Engineer: The target is a SHOCT domain-containing protein from Chloroflexota.

Target sequence: MSPSEVQQVEQHTGQKAEDLSEEQLDAAMDDLGIEGQEPTDQEIAMLEAEDQNTQPTQVNQPVSEAELISRLERLGALKAQGILTEEEFQAQKAKLLGL

Starting binder: SAYMNIRRAAYRIAMGIVRAGKREEAKELLRFLAMQMTALEEGIDEERVRRFVRSIGVSPYIPPVMRLIRLAKRSGVSPLSLYSMLKSLARRLD

Co-folded model of the target and the binder:
Amino acid sequence: MSPSEVQQVEQHTGQKAEDLSEEQLDAAMDDLGIEGQEPTDQEIAMLEAEDQNTQPTQVNQPVSEAELISRLERLGALKAQGILTEEEFQAQKAKLLGL
Amino acid sequence: SAYMNIRRAAYRIAMGIVRAGKREEAKELLRFLAMQMTALEEGIDEERVRRFVRSIGVSPYIPPVMRLIRLAKRSGVSPLSLYSMLKSLARRLD
Repeated sequence: MSPSEVQQVEQHTGQKAEDLSEEQLDAAMDDLGIEGQEPTDQEIAMLEAEDQNTQPTQVNQPVSEAELISRLERLGALKAQGILTEEEFQAQKAKLLGL
Repeated sequence: SAYMNIRRAAYRIAMGIVRAGKREEAKELLRFLAMQMTALEEGIDEERVRRFVRSIGVSPYIPPVMRLIRLAKRSGVSPLSLYSMLKSLARRLD
């Protein structure tokens, strides 16, 4: 049985990990030599490029029918990419349409 | 890869919020979710998460946030790796 990294932090600090501040958690991880995985700059750039094909709804601007249709299509793309479920999609669609 | 799927989902939620003009709220959400990873193995309190998302004014994102948490819970990815990834994403919004 191996203690988890969270358990190691809790044993090290004497507190539950959820009660620590971010600074305390970071210090404990450094003391214990626990290295987290972080996205690289290159990976972030790839995510930014992919995300530019998905547009959020702009609710503060007047829109034409063509723009409204375009926004509905982009909302459907979010569902297709797995970001929204059908239920979430229907809720956002209703909001966009003012229903 | 589960880690990459979680990262992609988190980034897309955050950027949706940024595009809605709520950059600070996106940062707050990512930092909050990072701390929730410390409770991933015990079970994250989902109602607390819902209350937090409502409290920062981004309630339409509750469903994808809850899906992200459930994906993370099932993934087997290290909770502290997820913490570090989410905190890094938040820092890049600074």

All structures and binding effects here come from computation rather than measurement.

What does P64S do? In binder helix 4, Pro64 only grazes target Leu84.

Analyst: It is predicted to be harmful, so the starting binder remains the incumbent. No reliable pose emerges, and so faint a contact hardly explains the loss.

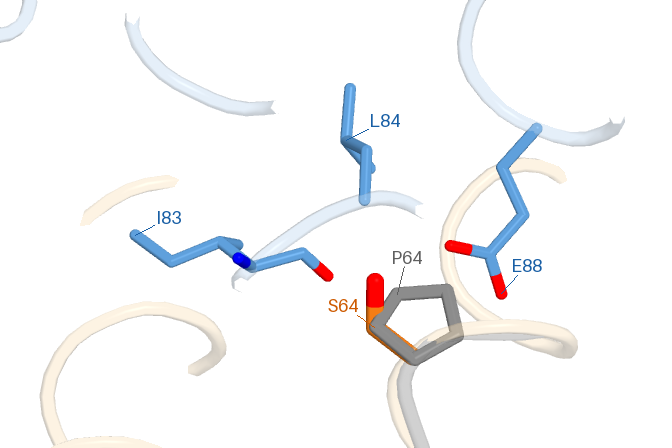
P64S overlaid on the earlier pose, with the old side chain gray, the new one orange, and target Ile83, Leu84 and Glu88 blue. Only one of the repeated predictions is pictured each time, with dashes for its possible hydrogen bonds; the discussion ignores those that don't recur across predictions.

Engineer: Suppose P64S comes with Y3V, Y11K and P63V. In helix 1, Tyr3 hydrogen-bonds to the target's Gln37 backbone and Tyr11 rests on its Leu47 and Glu48. Pro63 meets target Glu88.

Analyst: That design is predicted to bind far worse and has no dependable placement. Losing aromatic packing may matter, but the mutations' shares are unclear.

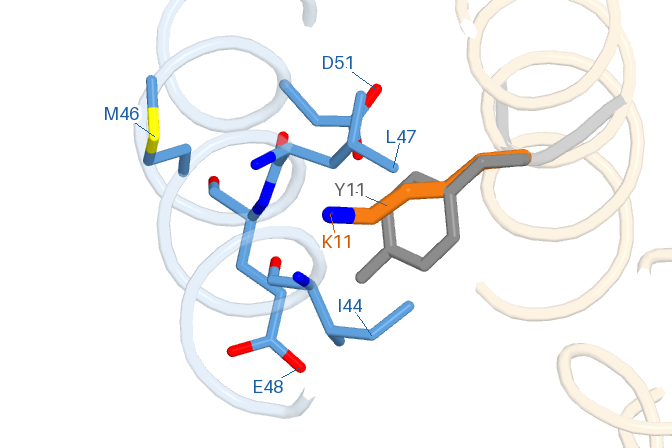
Y11K on the earlier pose, near target Leu47 and Glu48.

Engineer: And L80K alone? Leu80, in helix 5, nestles among target Glu5, Val6, Met29 and Ile34.

Analyst: It is predicted to be very harmful. The pose becomes uncertain, probably because a charged lysine suits this largely hydrophobic patch poorly.

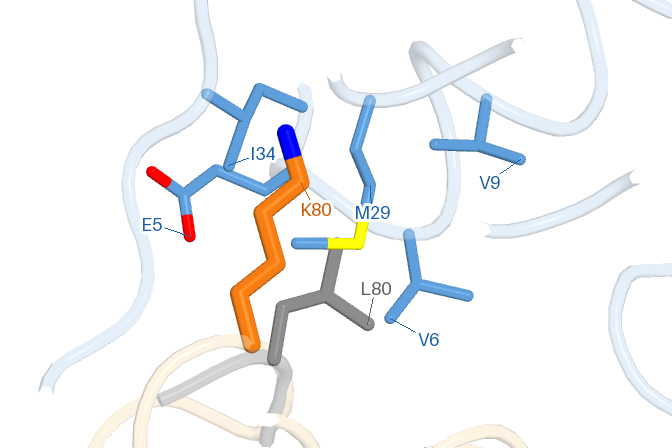
L80K on the earlier pose, near target Val6, Met29 and Ile34.

Engineer: What about A39E, E41V, P60L and M85H? In helix 2, Ala39 brushes target Glu18 and Glu41 hydrogen-bonds to target Ser4. Pro60 skims the target's Gln92 and Lys95, while Met85 pairs backbones with its Gln37 and contacts its Pro39.

Analyst: Together they are predicted to bind much worse, with no trustworthy pose. Glu39 might repel target Glu18, though that is not isolated.

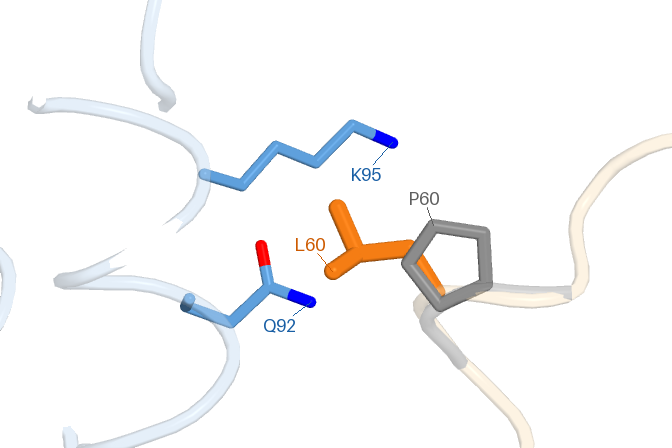
P60L on the earlier pose, near target Gln92 and Lys95.

Engineer: Take R8Y, R12W, L80N and M85N. Both helix 1 arginines form salt bridges with target Glu50. Leu80 occupies the hydrophobic patch, and Met85 lies against target Pro39.

Analyst: The set is predicted to be very harmful. No clear complex forms in the prediction, plausibly because charge pairing and nonpolar packing are removed together.

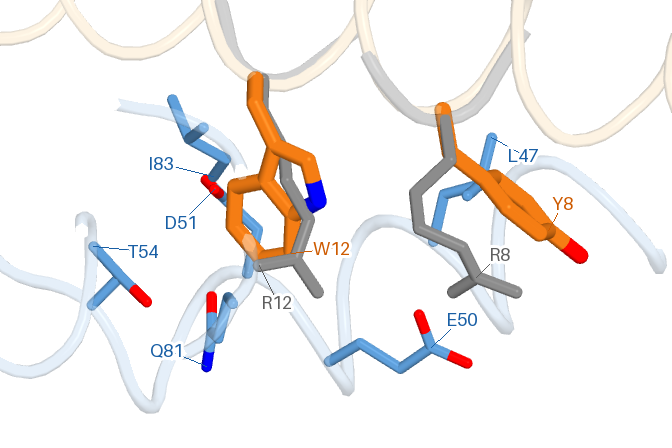
R12W and R8Y on the earlier pose, near target Leu47, Glu50 and Gln81.

Engineer: How does P60H fare? This helix 4 proline has only glancing contact with target Gln92 and Lys95.

Analyst: It is predicted to bind far worse, leaving the placement unresolved. The contacts don't explain it; perhaps proline's rigidity shapes the local backbone.

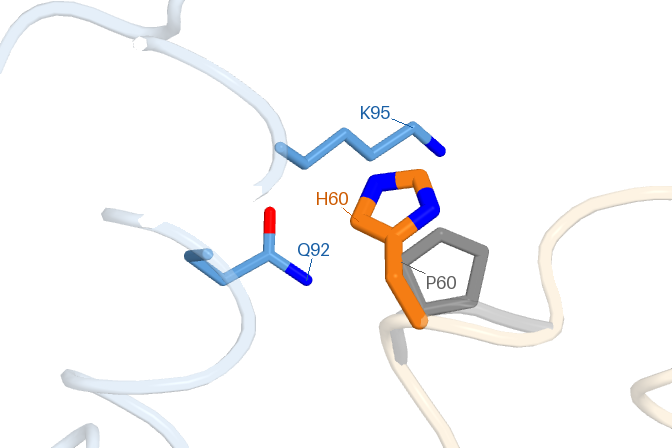
P60H on the earlier pose, near target Gln92 and Lys95.

Engineer: Consider A39P, P63Q, L80S and R92K. Ala39 borders target Glu18, Pro63 meets target Glu88, and Leu80 fills its patch. Arg92, in helix 5, pairs with the target's Asp41 and touches its Ile44.

Analyst: This design is predicted to bind much worse and lacks a credible pose. Proline could distort helix 2, and serine could leave the patch unfilled.

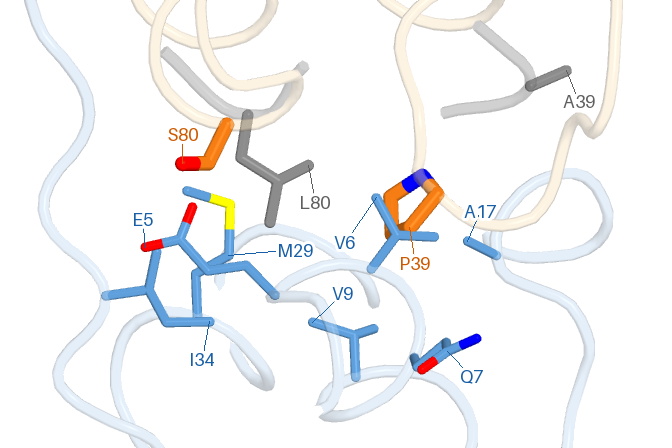
L80S and A39P on the earlier pose, with target Val6, Ala17, Met29 and Ile34.

Engineer: And R8L, R19M, T38S and R67L? Arg8, Arg19 and Arg67 pair with target Glu50, Asp51 and Glu88 respectively, and Thr38 rests on target Ala17.

Analyst: They are predicted to be very harmful, so the starting binder stays. No pose is dependable, possibly because so much positive charge is withdrawn from an acidic partner.

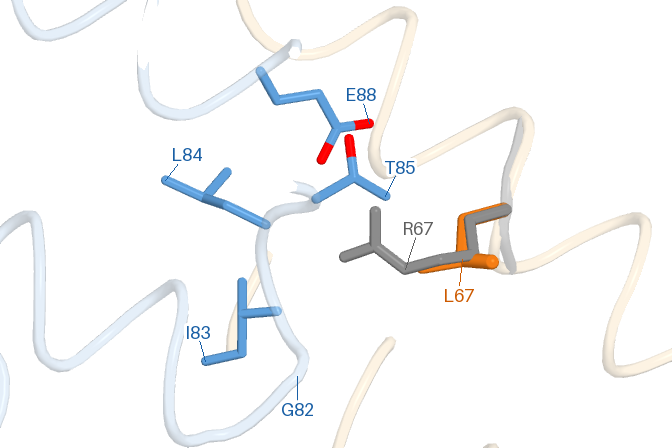
R67L on the earlier pose, near target Ile83, Leu84 and Glu88.

Engineer: What of N5E, Y11F, R12Q and P64S? Asn5 has no steady partner, Tyr11 lies on target Leu47 and Glu48, Arg12 engages target Glu50, Gln81 and Ile83, and Pro64 grazes target Leu84.

Analyst: This design is predicted to bind better and becomes the incumbent. Phe11 keeps the tyrosine's packing, while Glu5, Gln12 and Ser64 of the binder make no steady contact. The pose shifts: Met15 meets target Asp51, and Arg31 and Arg92 gain salt bridges to target Glu22 and Glu48, though some packing is lost elsewhere. That repositioning may explain the gain, but no single mutation earns the credit, and P64S alone was unfavorable.

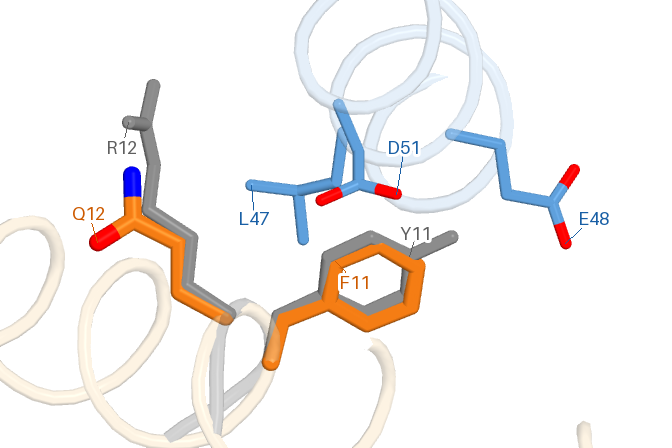
R12Q and Y11F near target Leu47, Glu48 and Asp51, with the old binder overlaid on the new pose.

Engineer: What does S81N add? Ser81, in helix 5, sits against target Gln37.

Analyst: It is predicted to be helpful and is carried forward. Asn81 keeps that contact and hydrogen-bonds to the Gln37 backbone, although Arg92 loses its bridge to target Glu48. The longer amide probably reaches a backbone group left available in the target's loop.

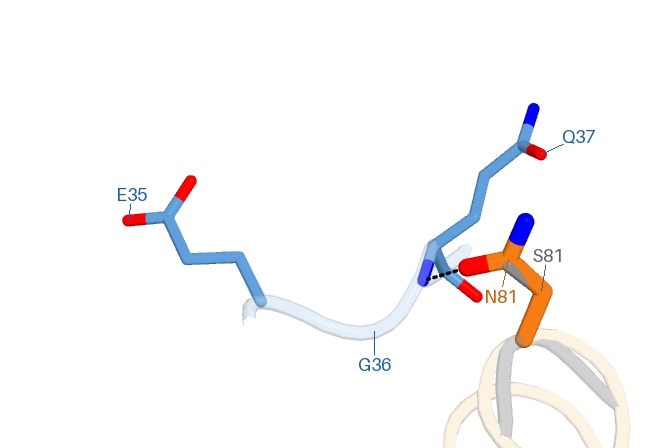
S81N near target Gly36 and Gln37, with the old binder overlaid on the new pose.

Engineer: How about L80E? Leu80 still contacts target Glu5, Val6, Met29 and Ile34.

Analyst: Glutamate there is predicted to be very harmful. With no reliable pose, I can only infer a cost for burying an acid beside target Glu5.

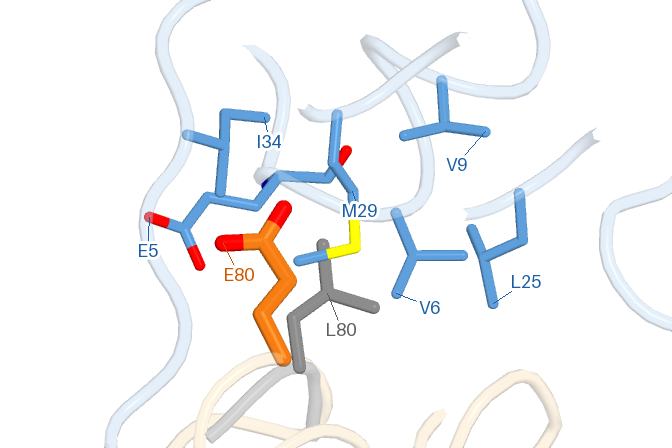
L80E on the earlier pose, near target Glu5, Met29 and Ile34.

Engineer: And L80N, putting a neutral residue into that same patch?

Analyst: The design is predicted to bind far worse, and its placement is unclear. This suggests that even without a charge, a polar amide cannot replace leucine's hydrophobic surface.

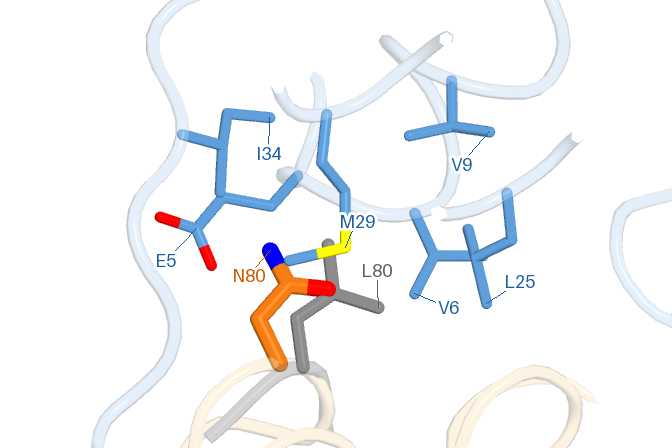
L80N on the earlier pose, near target Val6, Met29 and Ile34.

Engineer: What happens with R7L? Arg7, in helix 1, lies along target Pro39, Glu43 and Leu47, forming a salt bridge with Glu43.

Analyst: It is predicted to be helpful and joins the incumbent. Leu7 keeps target Pro39 and Leu47, and binder Met4 now meets target Glu43. The salt bridge goes, as do Ser78's hydrogen bond to target Glu5 and Met85's packing against target Pro39. Nonpolar contact seems to matter more than charge at position 7.

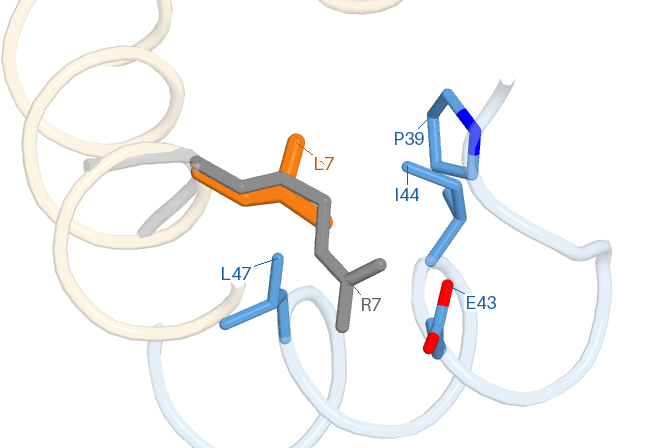
R7L near target Pro39, Glu43 and Leu47, with the old binder overlaid on the new pose.

Engineer: What about L80R, replacing the leucine among target Glu5, Val6, Met29 and Ile34?

Analyst: It is predicted to bind much worse. Arg80 forms a salt bridge with the target's Glu5, hydrogen-bonds to its Glu35 backbone and touches its Met1, Ile34 and Gly36, but leaves its Val6 and Met29. The new polar bonds apparently cannot repay that lost packing.

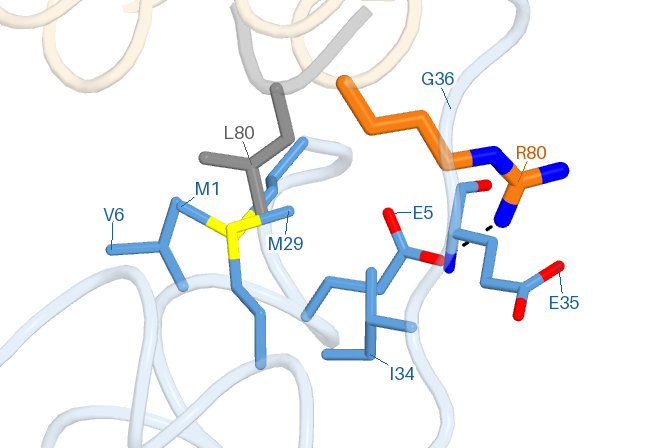
L80R with target Glu5, Val6, Met29 and Glu35.

Engineer: Take A9V, M15R, P63T and N81W. Ala9 and Pro63 now lightly brush target Asn60 and Leu96 respectively. Met15 rests on target Asp51, and Asn81 bonds to the target's Gln37 backbone.

Analyst: The combination is predicted to be very harmful. Val9 has no steady partner, Arg15 pairs with target Asp51, and Thr63 bonds to the target's Leu96 backbone. Trp81 covers target Gly36 and Gln37 without asparagine's hydrogen bond. That loss may contribute, but the contacts don't explain so large a drop.

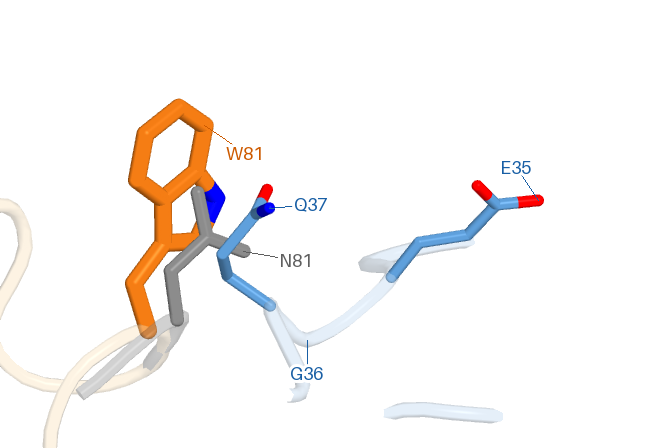
N81W with target Glu35, Gly36 and Gln37.

Engineer: And R19V, E41L, R67L and L80A? Arg19 pairs with target Asp51, Glu41 bonds to target Ser4, Arg67 now bonds to the target's Val59 backbone, and Leu80 fills its patch.

Analyst: This design is predicted to bind far worse. In a shifted pose, Val19 and Leu67 lack steady contacts, Leu41 meets target Pro3, and Ala80 scarcely reaches the patch. Alanine is probably too small, though the lost polar bonds could also matter.

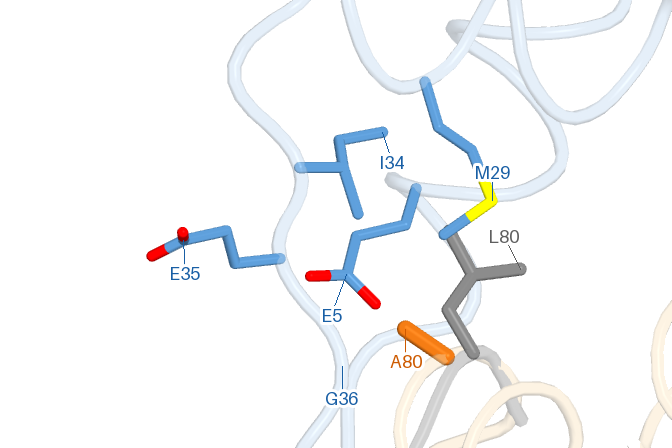
L80A near target Glu5, Met29 and Ile34, with the old binder overlaid on the new pose.

Engineer: What does Q12N do? In the incumbent's helix 1, Gln12 touches and hydrogen-bonds to target Asn60.

Analyst: It is predicted to be harmless, with binding about unchanged, and the incumbent stays. Asn12 keeps the contact without the hydrogen bond, and Met4 gains target Met46. That bond probably contributes little.

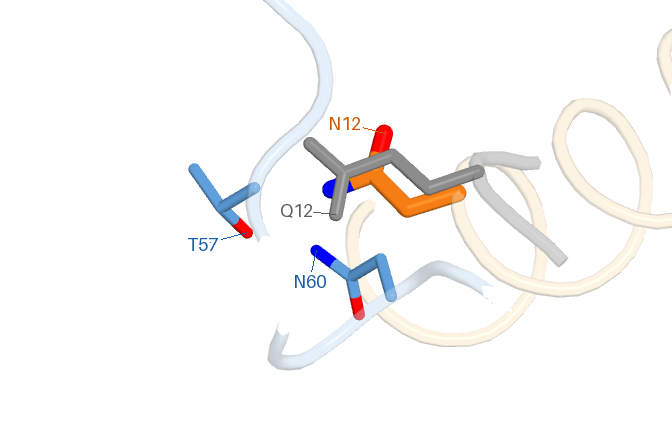
Q12N with target Thr57 and Asn60.

Engineer: Which design is best overall?

Analyst: The one carrying N5E, R7L, Y11F, R12Q, P64S and S81N. It is predicted to bind far better than the start, with a confidently modelled interface.

Its sequence: SAYMEILRAAFQIAMGIVRAGKREEAKELLRFLAMQMTALEEGIDEERVRRFVRSIGVSPYIPSVMRLIRLAKRSGVSPLNLYSMLKSLARRLD

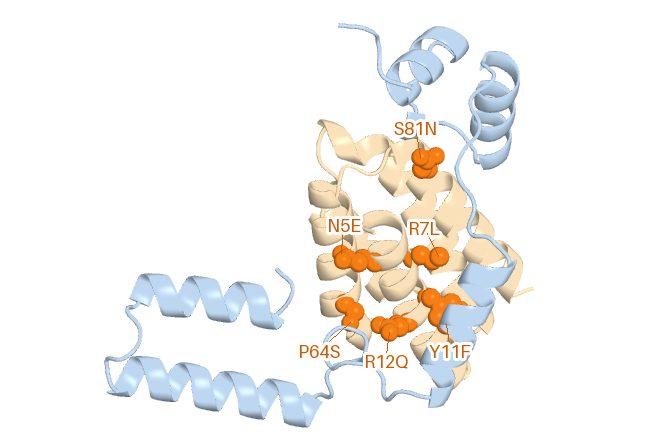
The final complex, with the target pale blue, the binder pale orange and the mutated side chains as orange spheres.

Engineer: What does this target want from a binder?

Analyst: The predictions favor leucine at binder position 80, against target Val6, Met29 and Ile34, and asparagine at 81 to bond with the target's Gln37 backbone. Around target Leu47, they favor leucine at binder position 7 and accommodate an aromatic ring at 11. Binder Arg8, Arg19, Arg31, Lys87, Arg91 and Arg92 pair with the target's acidic residues, though their individual worth is not isolated, while position 12 accepts either amide. The predictions argue against charged or polar residues at 80, against replacing Pro60, and, less certainly, against shrinking Leu80 or removing several salt-bridging arginines at once.